Designing a minibinder against an ASCH domain protein

The target is an ASCH domain-containing protein from Micromonosporaceae: MDLVLGPLRAAGPIRIGMPFAEAERVLHSLEGYRPPAPGERVNAGFADFESGLSVSVGRGRDGNVEAVEVYGPSRDVTVLYRDIAVFDFPAEEVIRRLSEIAPIQVEDDGMRVLAPELLLSLWRSVLPEGPDDEDGRYFEAALVAVPGYYG

The starting binder has 71 residues: HERDLRKLQRVLEHLLELFRRDVRKEVAKLRAAGASPEEIAEAVEDLWNEYLRRARHVLRLHRERVARRQQ

Backbone model:
């Protein structure tokens, strides 16, 4: 199953600009949605899935979705920006491919990458400590947002 | 095991530094735009919630690393 981060300002069935309450209902209706355990506190707009995927919807001041952040890796779900599997290719390859499409800003030694013209950012929590280190080889989160999200 | 804990500590420290950096940038921008103290507080709260979500993700990854090593 593919989750498409796209030029339509969407993350799968969640569209930037849709009403926040509708986005929550859509998230909870998706196949594989894992409700919180009894007593577990979960922020509004956040959803876990059986695949290991997590999705967080950011509510704008107008009550509409202004950002969607997707956390990987996940089993059986491929997160795509165009033809780039952002969690399944090494982060350095993703950076290279994105730079061919639009200007990018590489921050924190490559842990955070912004592509403002694509309304996309990518993040990983660590960098590899050597060529054999699997930790940090891949991006772990992707965010799509409204224009001007960061100012 | 001890190596995994050091990685976790390093990542959490880095997240806190990123949060502090983002707060400084956002507050400076909002002050320059004439935002009220309440508007600034709301923006900082939004940033804090964003970094809490990332911290939860980091802890999940740590647990997965530990589980992988025990196989």
């Amino acid at each position: 199953m593919d989750l498409v981060l796209g030029p339509l300002r969407a993350a799968g069935p969640i569209r930037i600009g849709m009403p926040f309450a509708e986005a929550e209902r859509v998230l909870h209706s998706l196949e594989g949605y894992r409700p919180p355990a009894p007593g577990e506190r979960v922020n509004a707009g956040f959803a876990d899935f059986e695949s290991g995927l997590s999705v967080s919807v950011g509510r704008g001041r107008d009550g509409n979705v202004e950002a969607v952040e997707v956390y990987g890796p996940s089993r059986d779900v491929t997160v795509l920006y165009r033809d780039i599997a952002v969690f399944d290719f090494p982060a350095e390859e993703v950076i290279r491919r994105l730079s061919e499409i639009a200007p990018i800003q590489v921050e924190d030694d490559g842990m955070r990458v912004l592509a403002p013209e694509l309304l996309l950012s990518l993040w990983r929590s660590v960098l590899p400590e050597g060529p054999d280190d699997e930790d940090g080889r891949y991006f772990e989160a992707a965010l799509v947002a409204v224009p001007g999200y960061y100012g | 095991h001890e190596r995994d804990l050091r990685k976790l500590q390093r990542v959490l420290e880095h997240l806190l530094e990123l949060f502090r950096r983002d707060v400084r940038k956002e507050v400076a921008k909002l002050r320059a735009a004439g935002a009220s103290p309440e508007e600034i507080a709301e923006a900082v709260e939004d940033l804090w919630n964003e970094y809490l979500r990332r911290a939860r993700h980091v802890l999940r990854l740590h647990r997965e690393r530990v589980a992988r090593r025990q196989q």

The site spans target strands bearing aromatic F46, Y71 and W123 and acidic E66, E69 and E140, along with loop residues such as N43, D108 and D135. The binder has two helices and initially no reliable placement. All structures and outcomes here are computed, not measured. Each mutant is compared with the working design, the best so far, and its edits are dropped unless it takes over.

What does R60M do in binder helix 2? Result: the mutant ranks about the same. Methionine removes a charge and finds no lasting target contact.

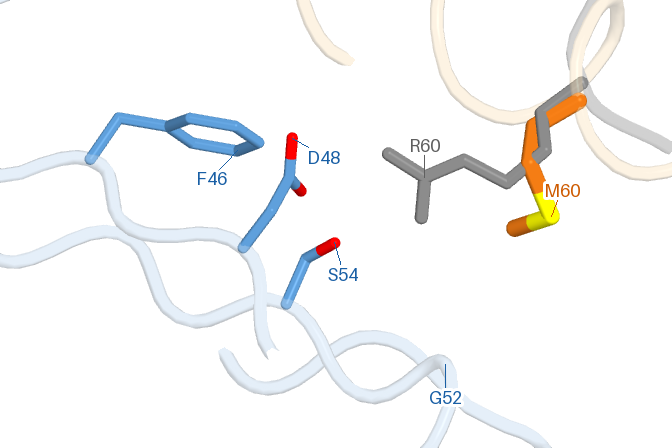
R60M near target F46, D48, G52 and S54, with old side chains gray, new ones orange and target residues blue. The close-ups each come from a single predicted structure, whose polar contacts are dashed; a bond that most other predictions lack is treated as absent in the text.

How do H14R and D22Q fare in helix 1? Result: the ranking hardly moves. Neither design docks reliably, so contacts offer no explanation.

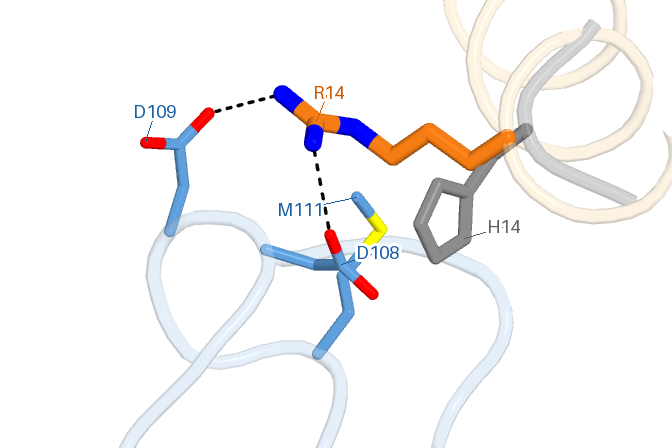
H14R near target D108, D109 and M111, with the designs superimposed.

What about L61V in helix 2? Result: it scores level with the start. The smaller hydrophobic side chain only grazes target E140.

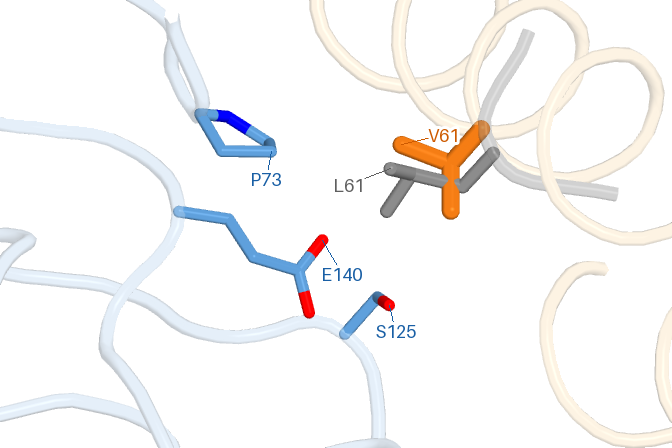
L61V near target P73, S125 and E140.

What happens with L18S in helix 1 and E42H in helix 2? Result: predicted binding is far stronger, and this becomes the working design. One edit removes a greasy side chain and the other a negative charge. Neither new residue holds a steady target contact, so the gain is unexplained and cannot be assigned to either.

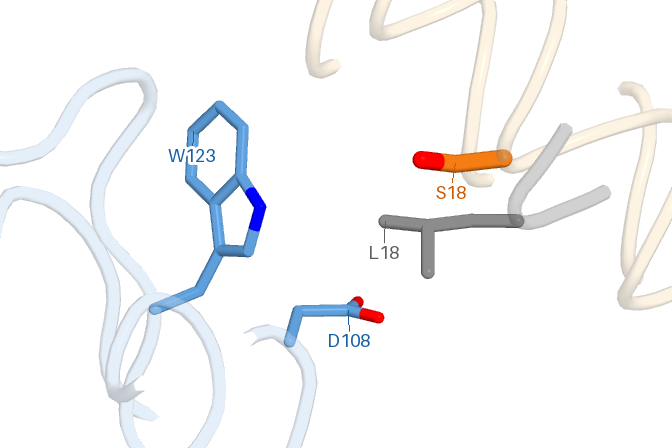
L18S near target D108 and W123.

How does K7Y, early in helix 1, compare? Result: it ranks far worse. The lysine lies against target D135 and forms a salt bridge with it. Tyrosine cannot supply that charge, and the binder loses its reliable placement, suggesting that this pair is an anchor.

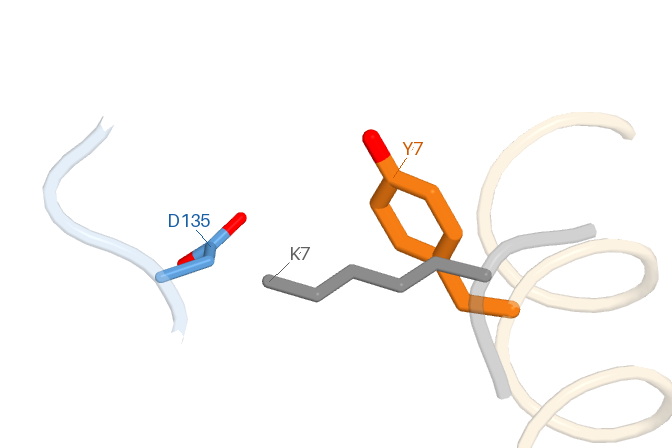
K7Y near target D135, with the designs superimposed.

Do L16E and D22Q in helix 1 make a difference? Result: the modelled interaction is essentially unchanged. Neither position engages the target consistently before or after, although binder R54 gains a salt bridge with target E69.

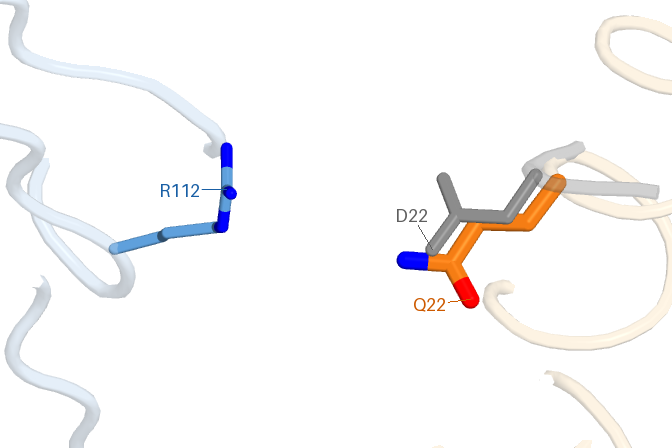
D22Q near target R112.

What follows from R56H and L61D in helix 2? Result: the mutant scores far below the working design. Histidine still rests on target F46 but loses the arginine's salt bridges to target E40 and D48. Aspartate gives up the leucine's light contact with target P73 and E140, and binder R60 loses its hydrogen bond to the target G52 backbone. Either edit could be responsible.

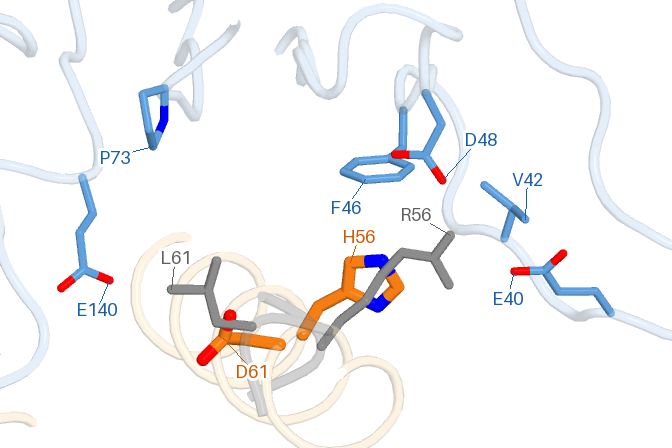
R56H and L61D near target E40, F46, D48, P73 and E140.

Where do H14R in helix 1 and R53N in helix 2 lead? Result: the mutant ranks better, and both edits are carried forward. Position 14 lies against target M111 either way. Binder R53 touches target S56 and Y71 and pairs with E69; asparagine instead hydrogen-bonds to target N43 and S56 while nestling against F46 and Y71. A compact amide may fit here well, though the edits are not separated. Binder S18 also gains a hydrogen bond to target R112.

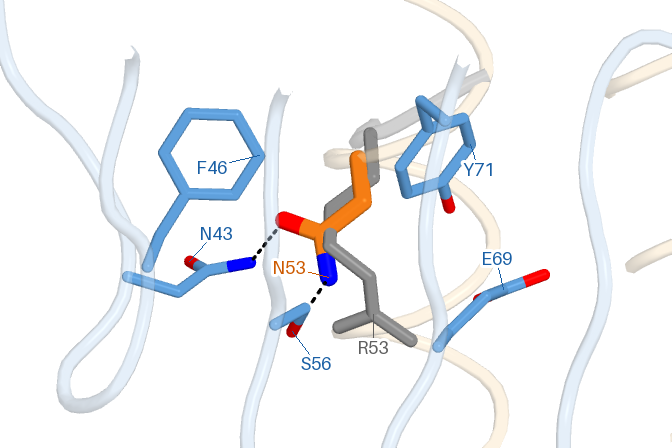
R53N near target N43, F46, S56, E69 and Y71.

What is the effect of R21L in helix 1? Result: predicted binding is weaker. Arginine forms a salt bridge with target D108, despite sitting near the positive target R112. Leucine makes no lasting contact, and binder S18 and D22 both lose their bonds to target R112. The arginine's attraction apparently outweighs the nearby repulsion.

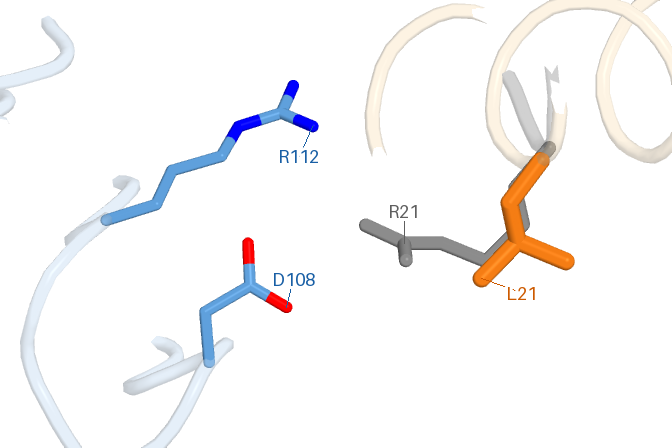
R21L near target D108 and R112.

How about R10H in helix 1 with R56Q in helix 2? Result: the pair underperforms heavily in silico. Binder R10 only brushes target E129, and histidine loses even that. Binder R56 lies across target E40, V42 and F46 and bridges to E40 and D48, whereas glutamine merely skims F46. That larger loss makes position 56 the likelier cause.

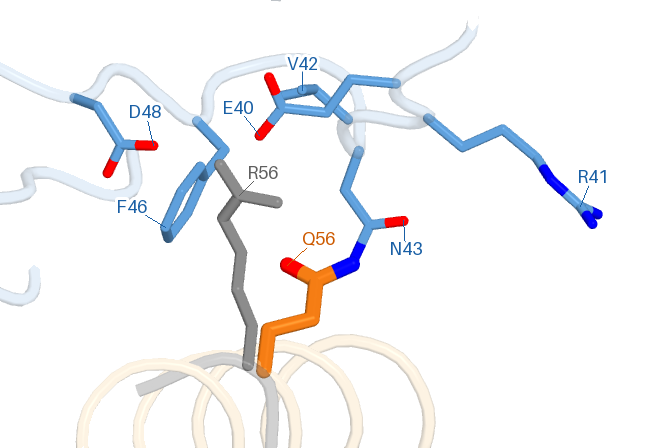
R56Q near target E40, V42, F46 and D48.

What comes of R54V and H57Y in helix 2? Result: the modelled interaction gets much weaker. Valine loses the arginine's contacts with target E69 and W123, only grazing Y71. Tyrosine keeps the histidine's contact with target Y71 and hydrogen-bonds to the backbone at target G72 and E140, but no longer rests on W123. The binder shifts, and its R21 leaves target D108. Losing both contacts with the tryptophan may matter, but the blame cannot be divided.

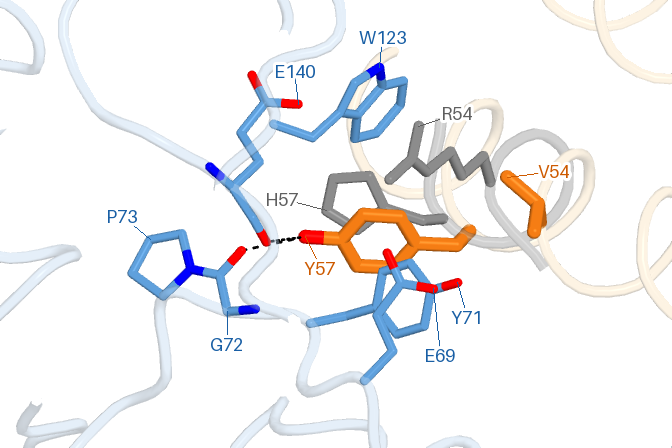
R54V and H57Y near target E69, Y71, G72, W123 and E140.

How does K7G in helix 1 fare alongside R56H in helix 2? Result: the mutant ranks far worse. Glycine, which also tends to destabilize helices, loses the salt bridge to target D135. Histidine touches target F46 and hydrogen-bonds to D48, but lacks the arginine's salt bridges and its reach to E40 and V42. Both edits plausibly contribute.

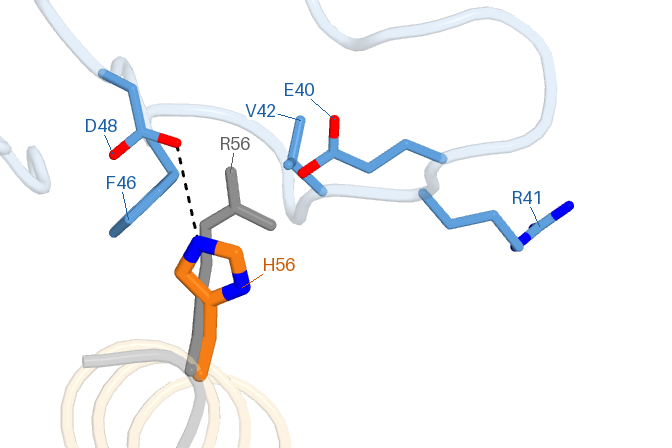
R56H near target E40, V42, F46 and D48.

What does D46S do in helix 2? Result: it scores above the working design and replaces it. The aspartate sits close to target E66, acid facing acid. Neutral serine makes only a faint contact there, so the gain probably comes from relieving repulsion.

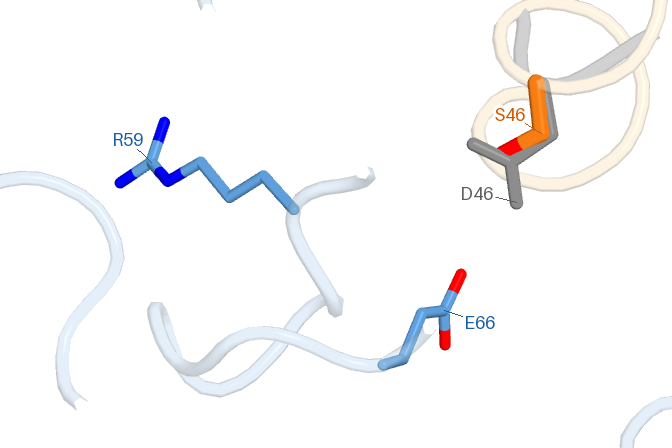
D46S near target R59 and E66.

What happens with E50V and R54Q in helix 2? Result: predicted binding is stronger, and both edits stay. Valine rests against target E69, where the glutamate brought a like charge. Glutamine gives up the salt bridge to target E69, but keeps contact with Y71 and W123 and removes a positive charge near R112. Binder N53 gains a hydrogen bond to target E69, and binder L15 meets target W123. Less repulsion with preserved packing may explain the joint gain.

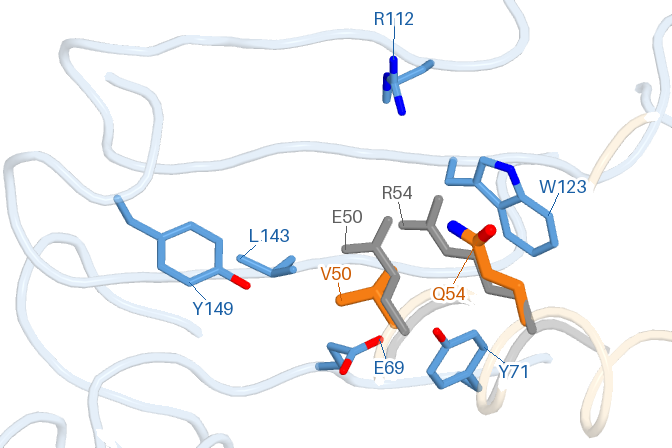
E50V and R54Q near target E69, Y71, R112 and W123.

Do E38D and L52E in helix 2 change the picture? Result: the mutant ranks about level. Either acid at position 38 just brushes target R61. Binder E52 hydrogen-bonds to target N43, which leucine only grazed, yet the added bond brings no net benefit.

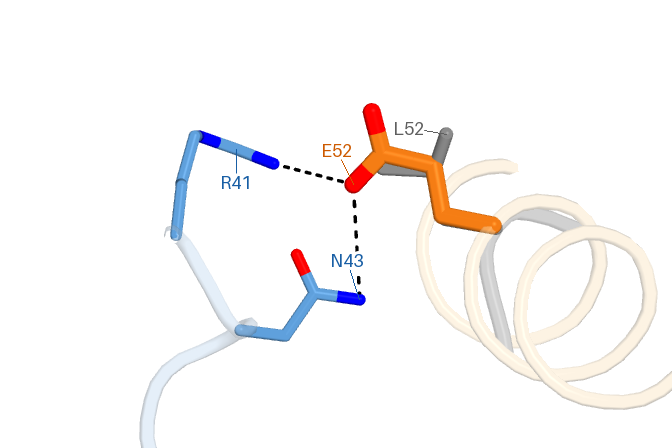
L52E near target R41 and N43.

How do K7R in helix 1 and L59R in helix 2 compare? Result: predicted binding holds steady. Arginine preserves the salt bridge to target D135, suggesting that either positive residue serves. Binder position 59 has no lasting target contact in either form.

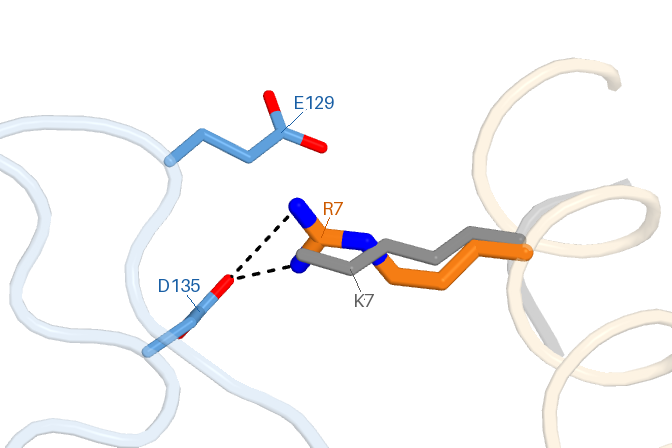
K7R near target E129 and D135.

And K7R with R60K in helix 2? Result: the two designs score alike. Position 7 still pairs with target D135. Lysine at 60 keeps the hydrogen bond to the target G52 backbone, though it comes near the positive target R34. Both swaps conserve charge and the main contact.

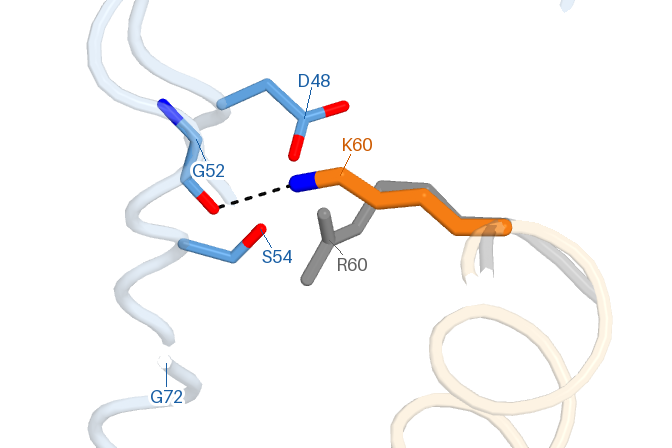
R60K near target D48, G52, S54 and G72.

What about K25E in helix 1 with Q54R in helix 2? Result: the modelled interaction gets weaker. Position 25 holds no steady target contact either way. Arginine regains the salt bridge to target E69 and keeps W123, but leaves Y71, while binder N53 loses its hydrogen bond to target E69. Arginine may compete with the asparagine for that acid, although an effect of K25E cannot be excluded.

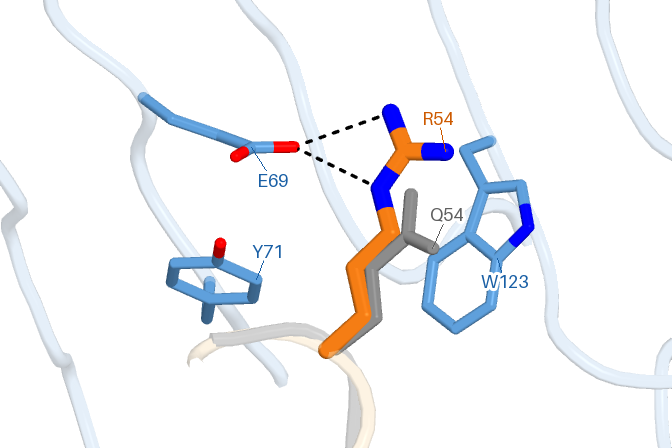
Q54R near target E69, Y71 and W123.

The best design overall carries H14R, L18S, E42H, D46S, E50V, R53N and R54Q. It ranks far better than the start and has a confidently predicted interface.

Its sequence is: HERDLRKLQRVLERLLESFRRDVRKEVAKLRAAGASPEEIAHAVESLWNVYLNQARHVLRLHRERVARRQQ

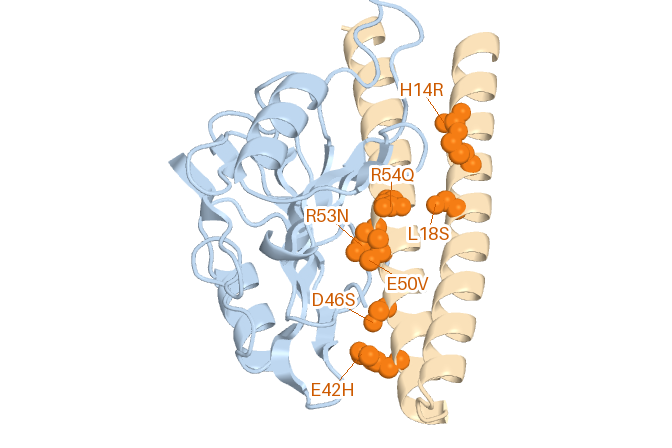
The final complex, with the target pale blue, the binder pale orange and side chains that differ from the start as orange spheres.

What does this target want from a binder? Along helix 2, the predictions favor polar side chains that can also lie against aromatic rings. Binder N53 hydrogen-bonds to target N43, S56 and E69 beside F46 and Y71. Binder Q54 and H57 cover target Y71 and W123, with the histidine also bonding to E140. Binder R56 stretches over target V42 and F46; every mutant shortening it ranks far worse, though always with a second edit, and its earlier salt bridges are not seen in the final model. Binder H42 ends up hydrogen-bonded to target E66, and either arginine or lysine at binder 60 reaches the target G52 backbone.

Along helix 1, the predictions favor a positive residue at 7 for target D135 and arginine at 21 for target D108, while binder R14 and L15 rest on target M111 and W123. They disfavor removing those charges at 7 and 21, or placing acids opposite target E66 and probably E69, where neutral binder S46 and V50 sit. An extra salt bridge or hydrogen bond is no guarantee of stronger predicted binding, especially if it displaces a neighbor's contacts.